The target is a putative pterin-4-alpha-carbinolamine dehydratase from the Terrabacteria group: MSDLSREQCVKPQKGMPPLSGNEVDNLLPLAEGWLVIDSEEVPKLQKTFRFKRYKDALDFVVAVGWAADEQDHHPKITIEYGKVTVEWWTHVINGLHRNDFIMAAKTDEIYRSREDTKPRIS

The starting design is a 77-residue minibinder: NPSRSDEPPFGSAEELLRAARAPEAAPFGGFPIIFREGSLELSPEALRWLASARDREEAFQRLARNLEPLRPILEAQ

Modelled complex:
Amino acid sequence: MSDLSREQCVKPQKGMPPLSGNEVDNLLPLAEGWLVIDSEEVPKLQKTFRFKRYKDALDFVVAVGWAADEQDHHPKITIEYGKVTVEWWTHVINGLHRNDFIMAAKTDEIYRSREDTKPRIS
Amino acid sequence: NPSRSDEPPFGSAEELLRAARAPEAAPFGGFPIIFREGSLELSPEALRWLASARDREEAFQRLARNLEPLRPILEAQ
């Protein structure tokens, strides 16, 4: 229904409150497979993506980094062999913003678009 | 082959592992990468650096070159 991946990030203002629990609950279903974690008392969106080839994981990291630069909103990315973990949060408000869900959706779209050779997904 | 400023400063995987275990590990070769518990963490600064490349192919080459010394360690996980 809603396609967060088509939205553009906005510059958050300092002092703006992070999303409430209700607001997160309403958005989280649109970010399928993402979890809300608490790390150092800051809520973040986290998802791990798996890859058969190391090069595909690196291609993914580059693509996410490029999208992050385009939107001026950057994640933490953790690389392991065959998997990449991406975390989104908004530093200036120490919590979650709609931007984080927008970027989560864009991250998902980047991952899905790399799988053009999987006919059984149709 | 120490050829470019985007190359890691460490000469071996063991040196990189040692640095990665330090609390709040320093940026990797002036490049803000942290290696923890068999995984490699890229900061926003590292991502901005990759995005400063002319195109995605150059960004990929920068990333791949910087991670090559760590590849055997990542594979062992």
């Amino acid at each position: 229904m809603s396609d967060l991946s088509r939205e553009q990030c906005v510059k958050p203002q300092k002092g703006m409150p992070p999303l409430s629990g209700n607001e997160v609950d309403n958005l989280l279903p649109l970010a399928e497979g993402w979890l809300v974690i608490d790390s150092e008392e800051v809520p973040k969106l986290q998802k791990t993506f798996r890859f058969k080839r190391y090069k595909d994981a690196l291609d993914f990291v580059v693509a996410v980094g490029w999208a992050a630069d385009e939107q001026d909103h950057h994640p933490k990315i953790t690389i392991e062999y065959g998997k990449v973990t991406v975390e989104w949060w908004t530093h200036v408000i120490n919590g979650l913003h709609r931007n984080d869900f927008i970027m989560a959706a864009k991250t998902d779209e980047i991952y899905r678009s790399r799988e053009d050779t999987k006919p059984r997904i149709s | 082959n120490p050829s470019r400023s985007d190359e890691p400063p460490f000469g071996s995987a063991e040196e990189l592992l040692r640095a990665a275990r330090a609390p709040e590990a320093a940026p990797f070769g002036g490049f803000p990468i942290i290696f923890r518990e068999g995984s490699l963490e890229l900061s926003p600064e590292a991502l901005r650096w990759l995005a400063s490349a002319r195109d995605r192919e150059e960004a990929f080459q920068r990333l791949a070159r910087n991670l090559e010394p760590l590849r055997p360690i990542l594979e062992a996980q």

The target site combines a helical face running from Y54 to D69, a strand from K76 to E80, and loop residues including H74, P75, Y81 and W89. Binder strand residues L40 and L42 form backbone hydrogen bonds with target I79 and I77, while the binder's second and third helices cover the neighboring surface.

All structures and outcomes here come from computation, not measurement. Each variant edits the best binder so far, called the parent sequence, and is compared with it.

## L47I and D55S

Binder L47, in the second helix, rests on target P75 and I77, while loop residue D55 grazes target W66. What do L47I and D55S do?

They give a predicted gain, and both enter the parent sequence. Their own partners stay the same, but binder P44 now meets target P75 and K76, and binder F60 reaches target V62. Isoleucine's branching may seat the helix differently, though S55 could also contribute.

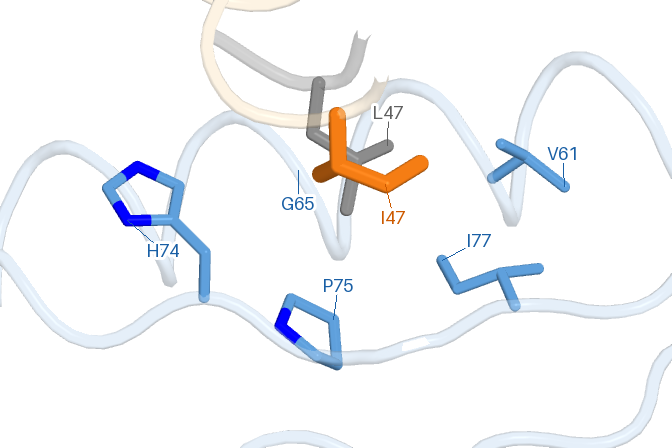
L47I near target P75 and I77, with the old side chain gray, the new one orange and target residues blue. Only one of the repeated predictions is pictured each time, with dashes for its possible hydrogen bonds; the text counts only contacts that most of the models share.

## L50G and E75K

Binder L50 brushes target V61 and V62, and E75, in the third helix, lies against target Y54. How do L50G and E75K fare?

The predicted loss is large, and the binder cannot be placed reliably. Glycine may destabilize the second helix, although the charge reversal is another candidate.

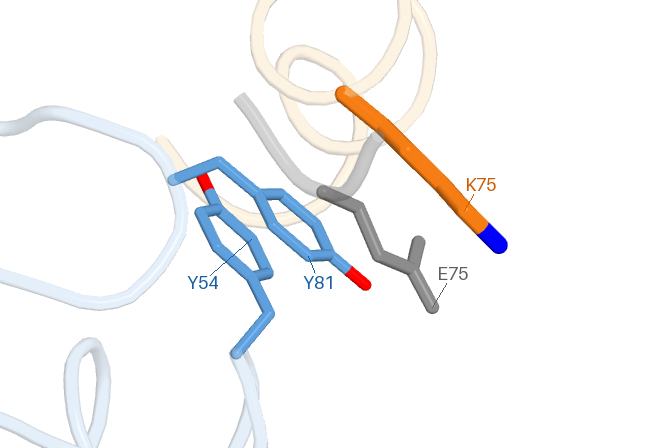
E75K beside target Y54 and Y81.

## A64V and A76E

Binder A64, in the third helix, and A76, in the tail, lightly touch target L58 and Y81, respectively. What follows from A64V and A76E?

This variant is less likely to bind, by the model. V64 adds no real packing, E76 has no steady partner, and binder L74 and E75 lose target I79 and Y54. New contacts elsewhere apparently do not compensate.

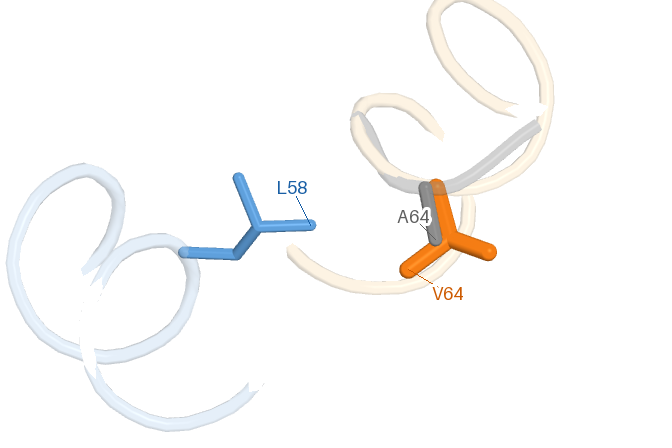
A64V next to target L58.

## E41D and R48L

Binder strand residue E41 forms a salt bridge with target K76, and R48 hydrogen-bonds to target H74. What happens with E41D and R48L?

They are predicted to impair binding severely, leaving no trustworthy bound structure. Aspartate may be too short for the bridge, and leucine's side chain cannot hydrogen-bond.

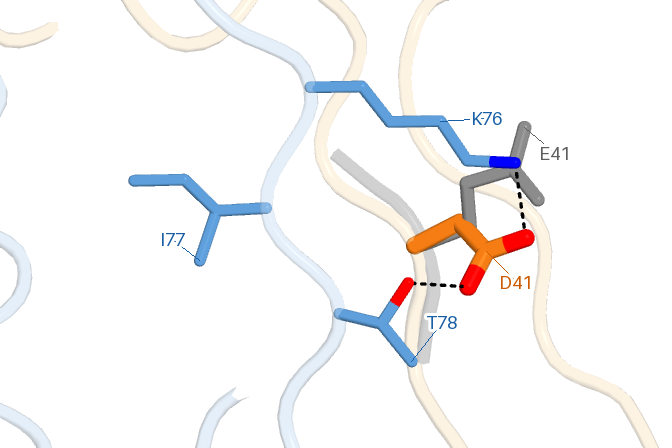
E41D opposite target K76, I77 and T78.

## I47F and Q77M

Binder I47 sits on target P75 and I77, while terminal Q77 skims target Y81. Where do I47F and Q77M lead?

They lead to a large predicted loss, with the binder's position uncertain. An aromatic ring may be too bulky at 47, but there are no reliable contacts to confirm this.

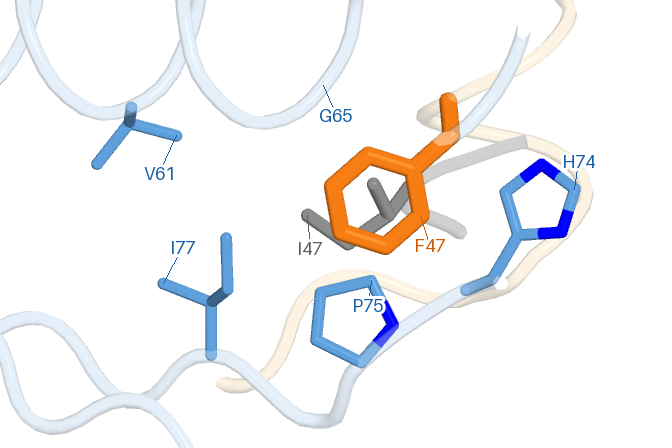
I47F among target V61, G65, P75 and I77.

## S43L and A64I

Binder loop residue S43 only just reaches target P75, as A64 does target L58. What is the effect of S43L and A64I?

By the model, binding becomes much less likely. L43 gains packing against target K76 and I64 against L58, while binder E75 moves from target Y54 to Y81. These contacts do not explain so large a drop.

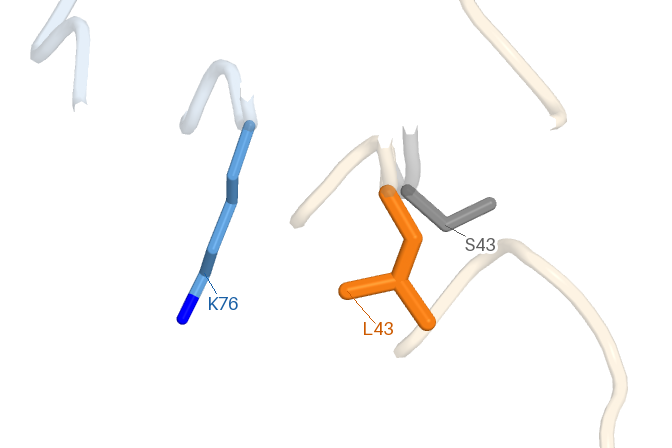
S43L beside target K76.

## A51L and R71T

Binder A51, in the second helix, touches target D69, and R71, in the third, leans on target Y54. How does the interface take A51L and R71T?

A large predicted loss follows, with no dependable arrangement of the complex. Branched leucine might fit poorly against the target helix, or threonine might fall short of Y54.

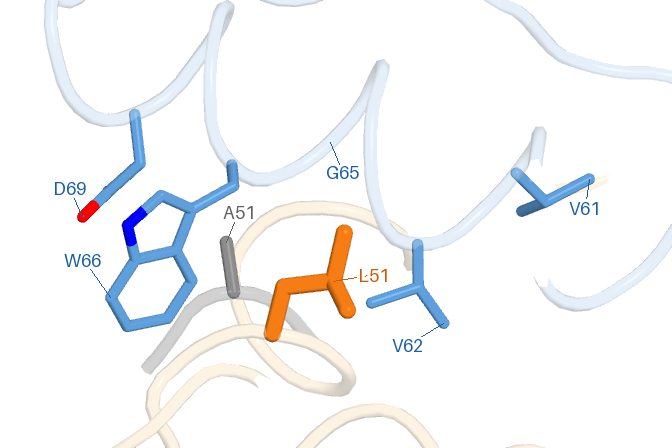
A51L facing target V62, G65, W66 and D69.

## I47L and A76Q

Binder I47 contacts target P75 and I77, and A76 grazes target Y81. What if I47L restores the original leucine alongside A76Q?

The pair is predicted to impair binding greatly. L47 adds target G65, and Q76 gains a backbone hydrogen bond with Y81, but the contacts that binder P44 and F60 acquired in the first variant disappear. That packing may matter more than the additions.

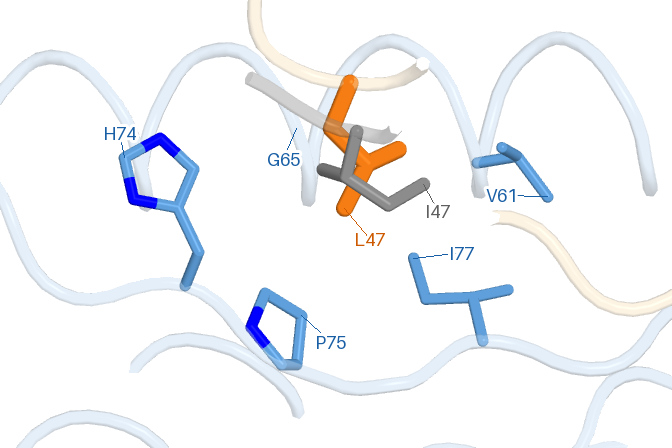
I47L near target G65, P75 and I77.

## A51M and Q77E

Binder A51 meets target D69, while Q77 hardly reaches target Y81. What comes of A51M and Q77E?

This variant is more likely to bind, by the model, and becomes the parent sequence. M51 spreads across target V62, G65, W66 and D69, E77 settles against Y81, and binder L67 gains target L58. Flexible, unbranched methionine plausibly suits this helical surface, though the credit cannot be divided between the edits.

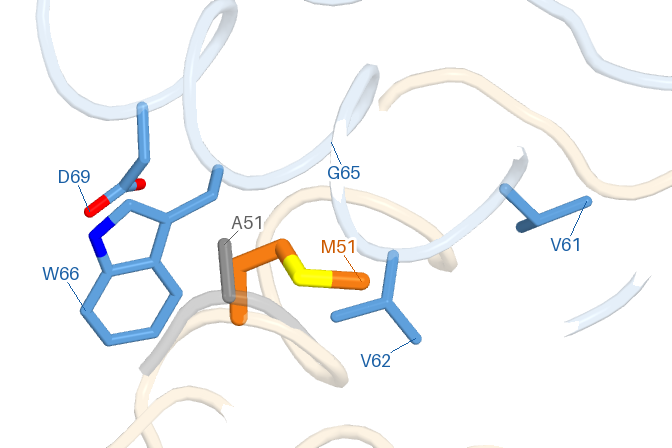
A51M facing target V62, G65, W66 and D69.

## L42V and E77W

Binder L42 pairs backbone to backbone with target I77, and binder E77 rests on target Y81. How do L42V and E77W change things?

The result is a large predicted loss. V42 keeps the pairing, and W77 hydrogen-bonds to the backbone of target F51 and packs broadly around Y54, I79 and Y81. Binder L74, however, loses target I79, so tryptophan may displace useful packing.

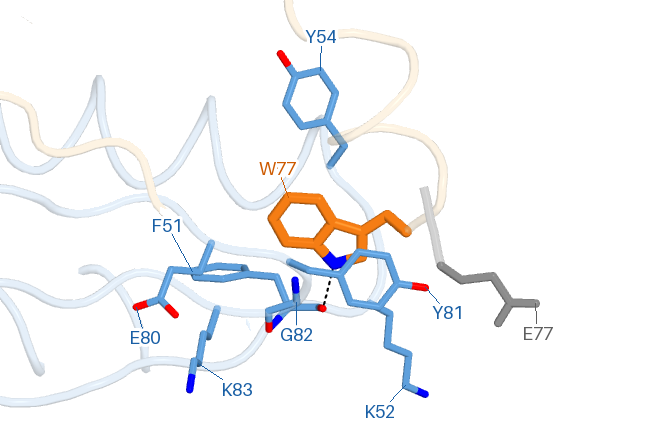
E77W among target F51, Y54, E80 and Y81.

## L67N and E77D

Binder L67, in the third helix, covers target L58, with E77 against target Y81. What do L67N and E77D bring?

They are predicted to impair binding sharply, and no convincing complex emerges. Polar asparagine is probably costly on a hydrophobic patch, and the shorter aspartate may add to the cost.

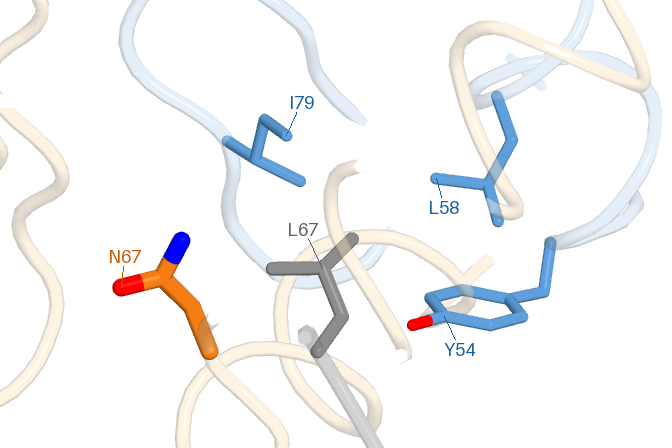
L67N, overlaid on the parent sequence's pose, near target Y54, L58 and I79.

## M51S and L74D

Binder M51 spans target V62, G65, W66 and D69, while L74 nestles against target Y54, I79 and E80. What about M51S and L74D?

The model makes this variant far less likely to bind. S51 hydrogen-bonds to the backbone of G65 but gives up V62 and W66, and D74 merely brushes target Y81. The hydrogen bond seems a poor trade for hydrophobic coverage.

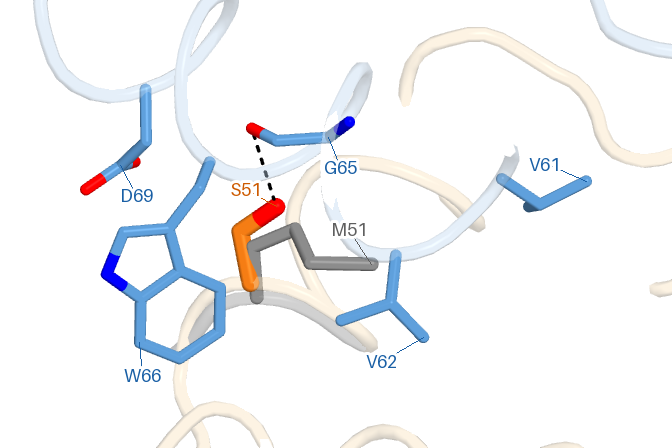
M51S facing target V62, G65, W66 and D69.

## P44A and I47L

Binder P44 fits against target H74, P75, K76 and W89, and I47 against target I77. How do P44A and I47L play out?

They produce a large predicted loss. A44 retains only H74, although L47 adds target G65 and P75. Both returns to leucine thus coincide with reduced packing at 44, suggesting that the two positions work together.

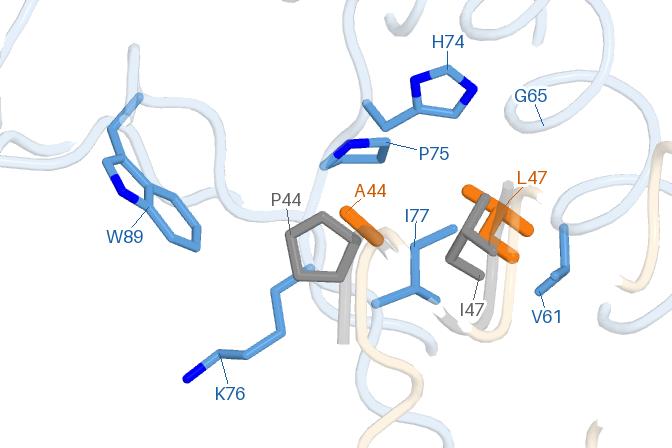
P44A and I47L near target H74, P75, I77 and W89.

## R56K and A76V

Binder R56, in the third helix, lies on target W66, and A76 skims target Y81. What changes with R56K and A76V?

Predicted binding is essentially unchanged, so the parent sequence stays. K56 keeps W66 and adds target V62, while V76 remains peripheral. Lysine's long chain can apparently stand in for arginine's.

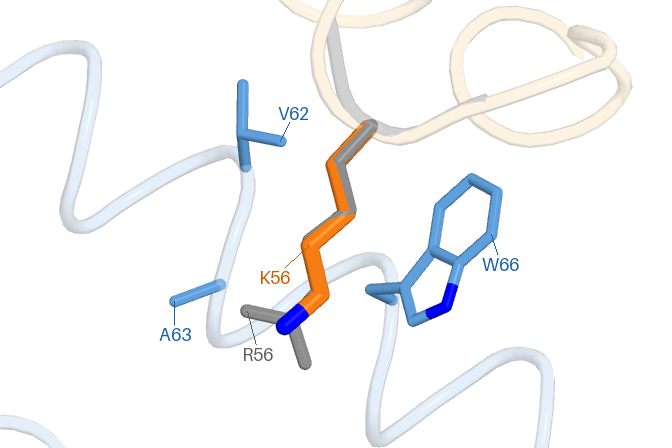
R56K beside target V62, A63 and W66.

## E41R and R56K

Binder E41 bridges to target K76 and touches T78, while R56 contacts target W66. What happens when E41R accompanies R56K?

This combination is predicted to impair binding. R41 puts a positive charge beside target K76, K56 keeps W66, and binder L67 loses target L58. Since R56K appears tolerated in the previous variant, exchanging a salt bridge for repulsion is the likelier cause.

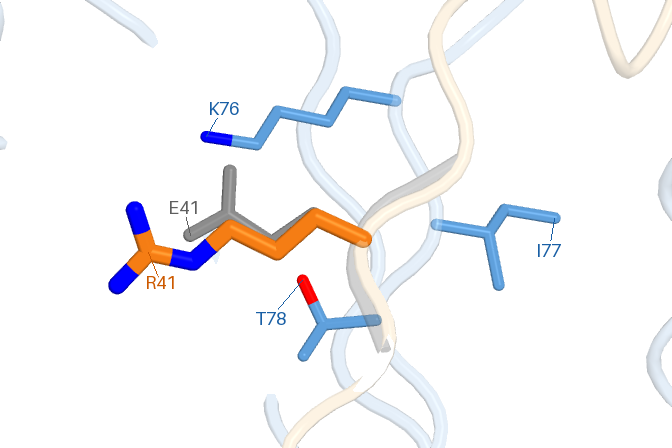
E41R opposite target K76, I77 and T78.

## I73Y and E75M

Late in the binder's third helix, I73 grazes target Y81 and E75 rests on target Y54. Where do I73Y and E75M leave the design?

It is less likely to bind, by the model. Y73 finds no lasting partner, M75 leaves Y54, and binder E77 loses Y81, suggesting a loosened helix end.

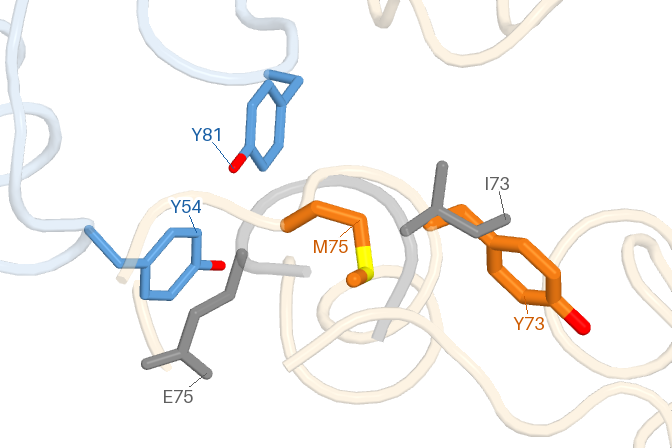
I73Y and E75M with target Y54 and Y81.

## R71Q and L74I

Binder R71 and L74 share target Y54, and L74 also reaches target I79 and E80. How do R71Q and L74I compare?

The predicted loss is large. Both keep Y54, but I74 loses I79 and E80, and binder L67 leaves target L58. Side-chain shape may matter at 74 as well as hydrophobicity, though R71Q could share the responsibility.

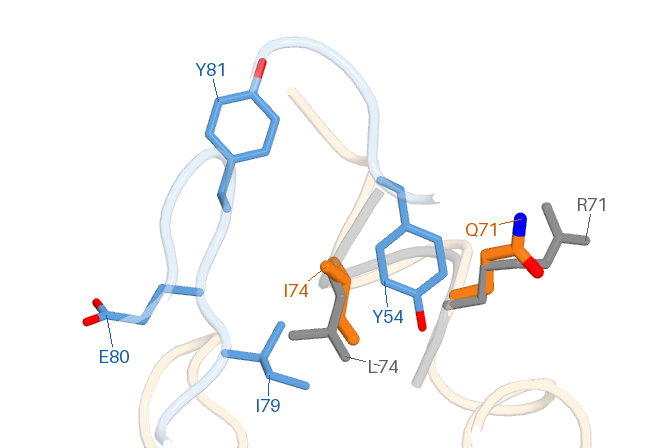
R71Q and L74I near target Y54, I79 and E80.

## R21E and A53V

Binder R21, in the first helix, has no consistent target contact, and loop residue A53 brushes target W66. What do R21E and A53V do?

They are predicted to improve binding, and both are kept. E21 still lacks a target partner and V53 still only brushes W66, so the contacts offer no explanation.

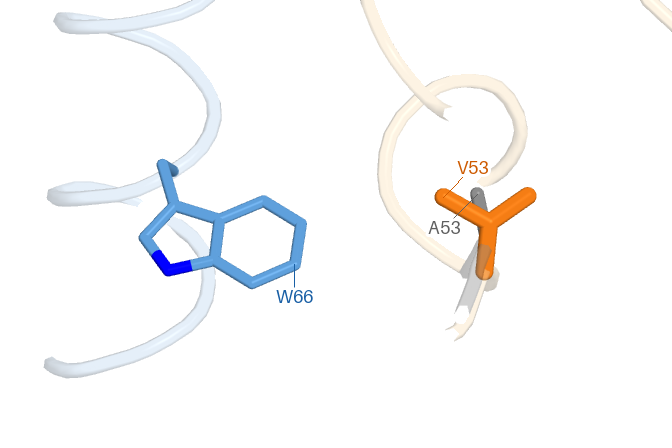
A53V beside target W66.

## The resulting design

The best design carries R21E, L47I, A51M, A53V, D55S and Q77E, with a large predicted gain over the start and a confidently modelled interface: NPSRSDEPPFGSAEELLRAAEAPEAAPFGGFPIIFREGSLELSPEAIRWLMSVRSREEAFQRLARNLEPLRPILEAE

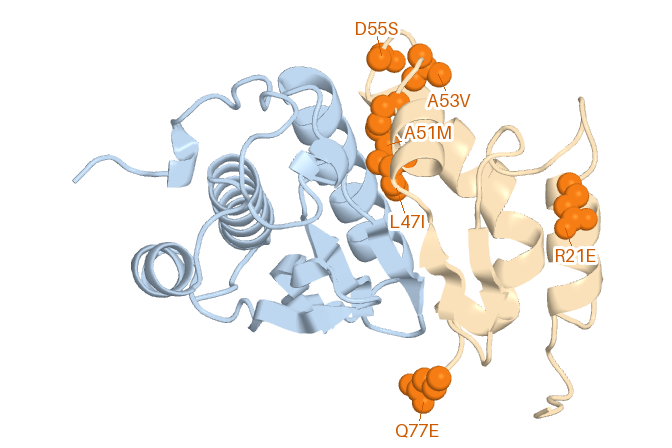
The final complex, with the target pale blue, the binder pale orange and side chains that differ from the start as orange spheres.

The predictions favor a binder that pairs with the target strand through L40 and L42, with glutamate at 41 facing target K76. In the second helix, they favor P44 and I47 around target P75, R48 against target H74, and a flexible hydrophobic residue, methionine, at 51. In the third, hydrophobic F60, L63 and L67 cover target L58, a long side chain at 56 meets target W66, and R71, L74 and E75 gather around target Y54, with E77 nearby on target Y81.

Because the edits come in pairs, lessons about single positions remain inferences. Still, the predictions argue against positive charge at binder position 41, leucine or an aromatic ring at 47, glycine at 50, larger branched residues at 64, and short polar residues at 67 or 74. They favor preserving this packing over adding contacts at its expense.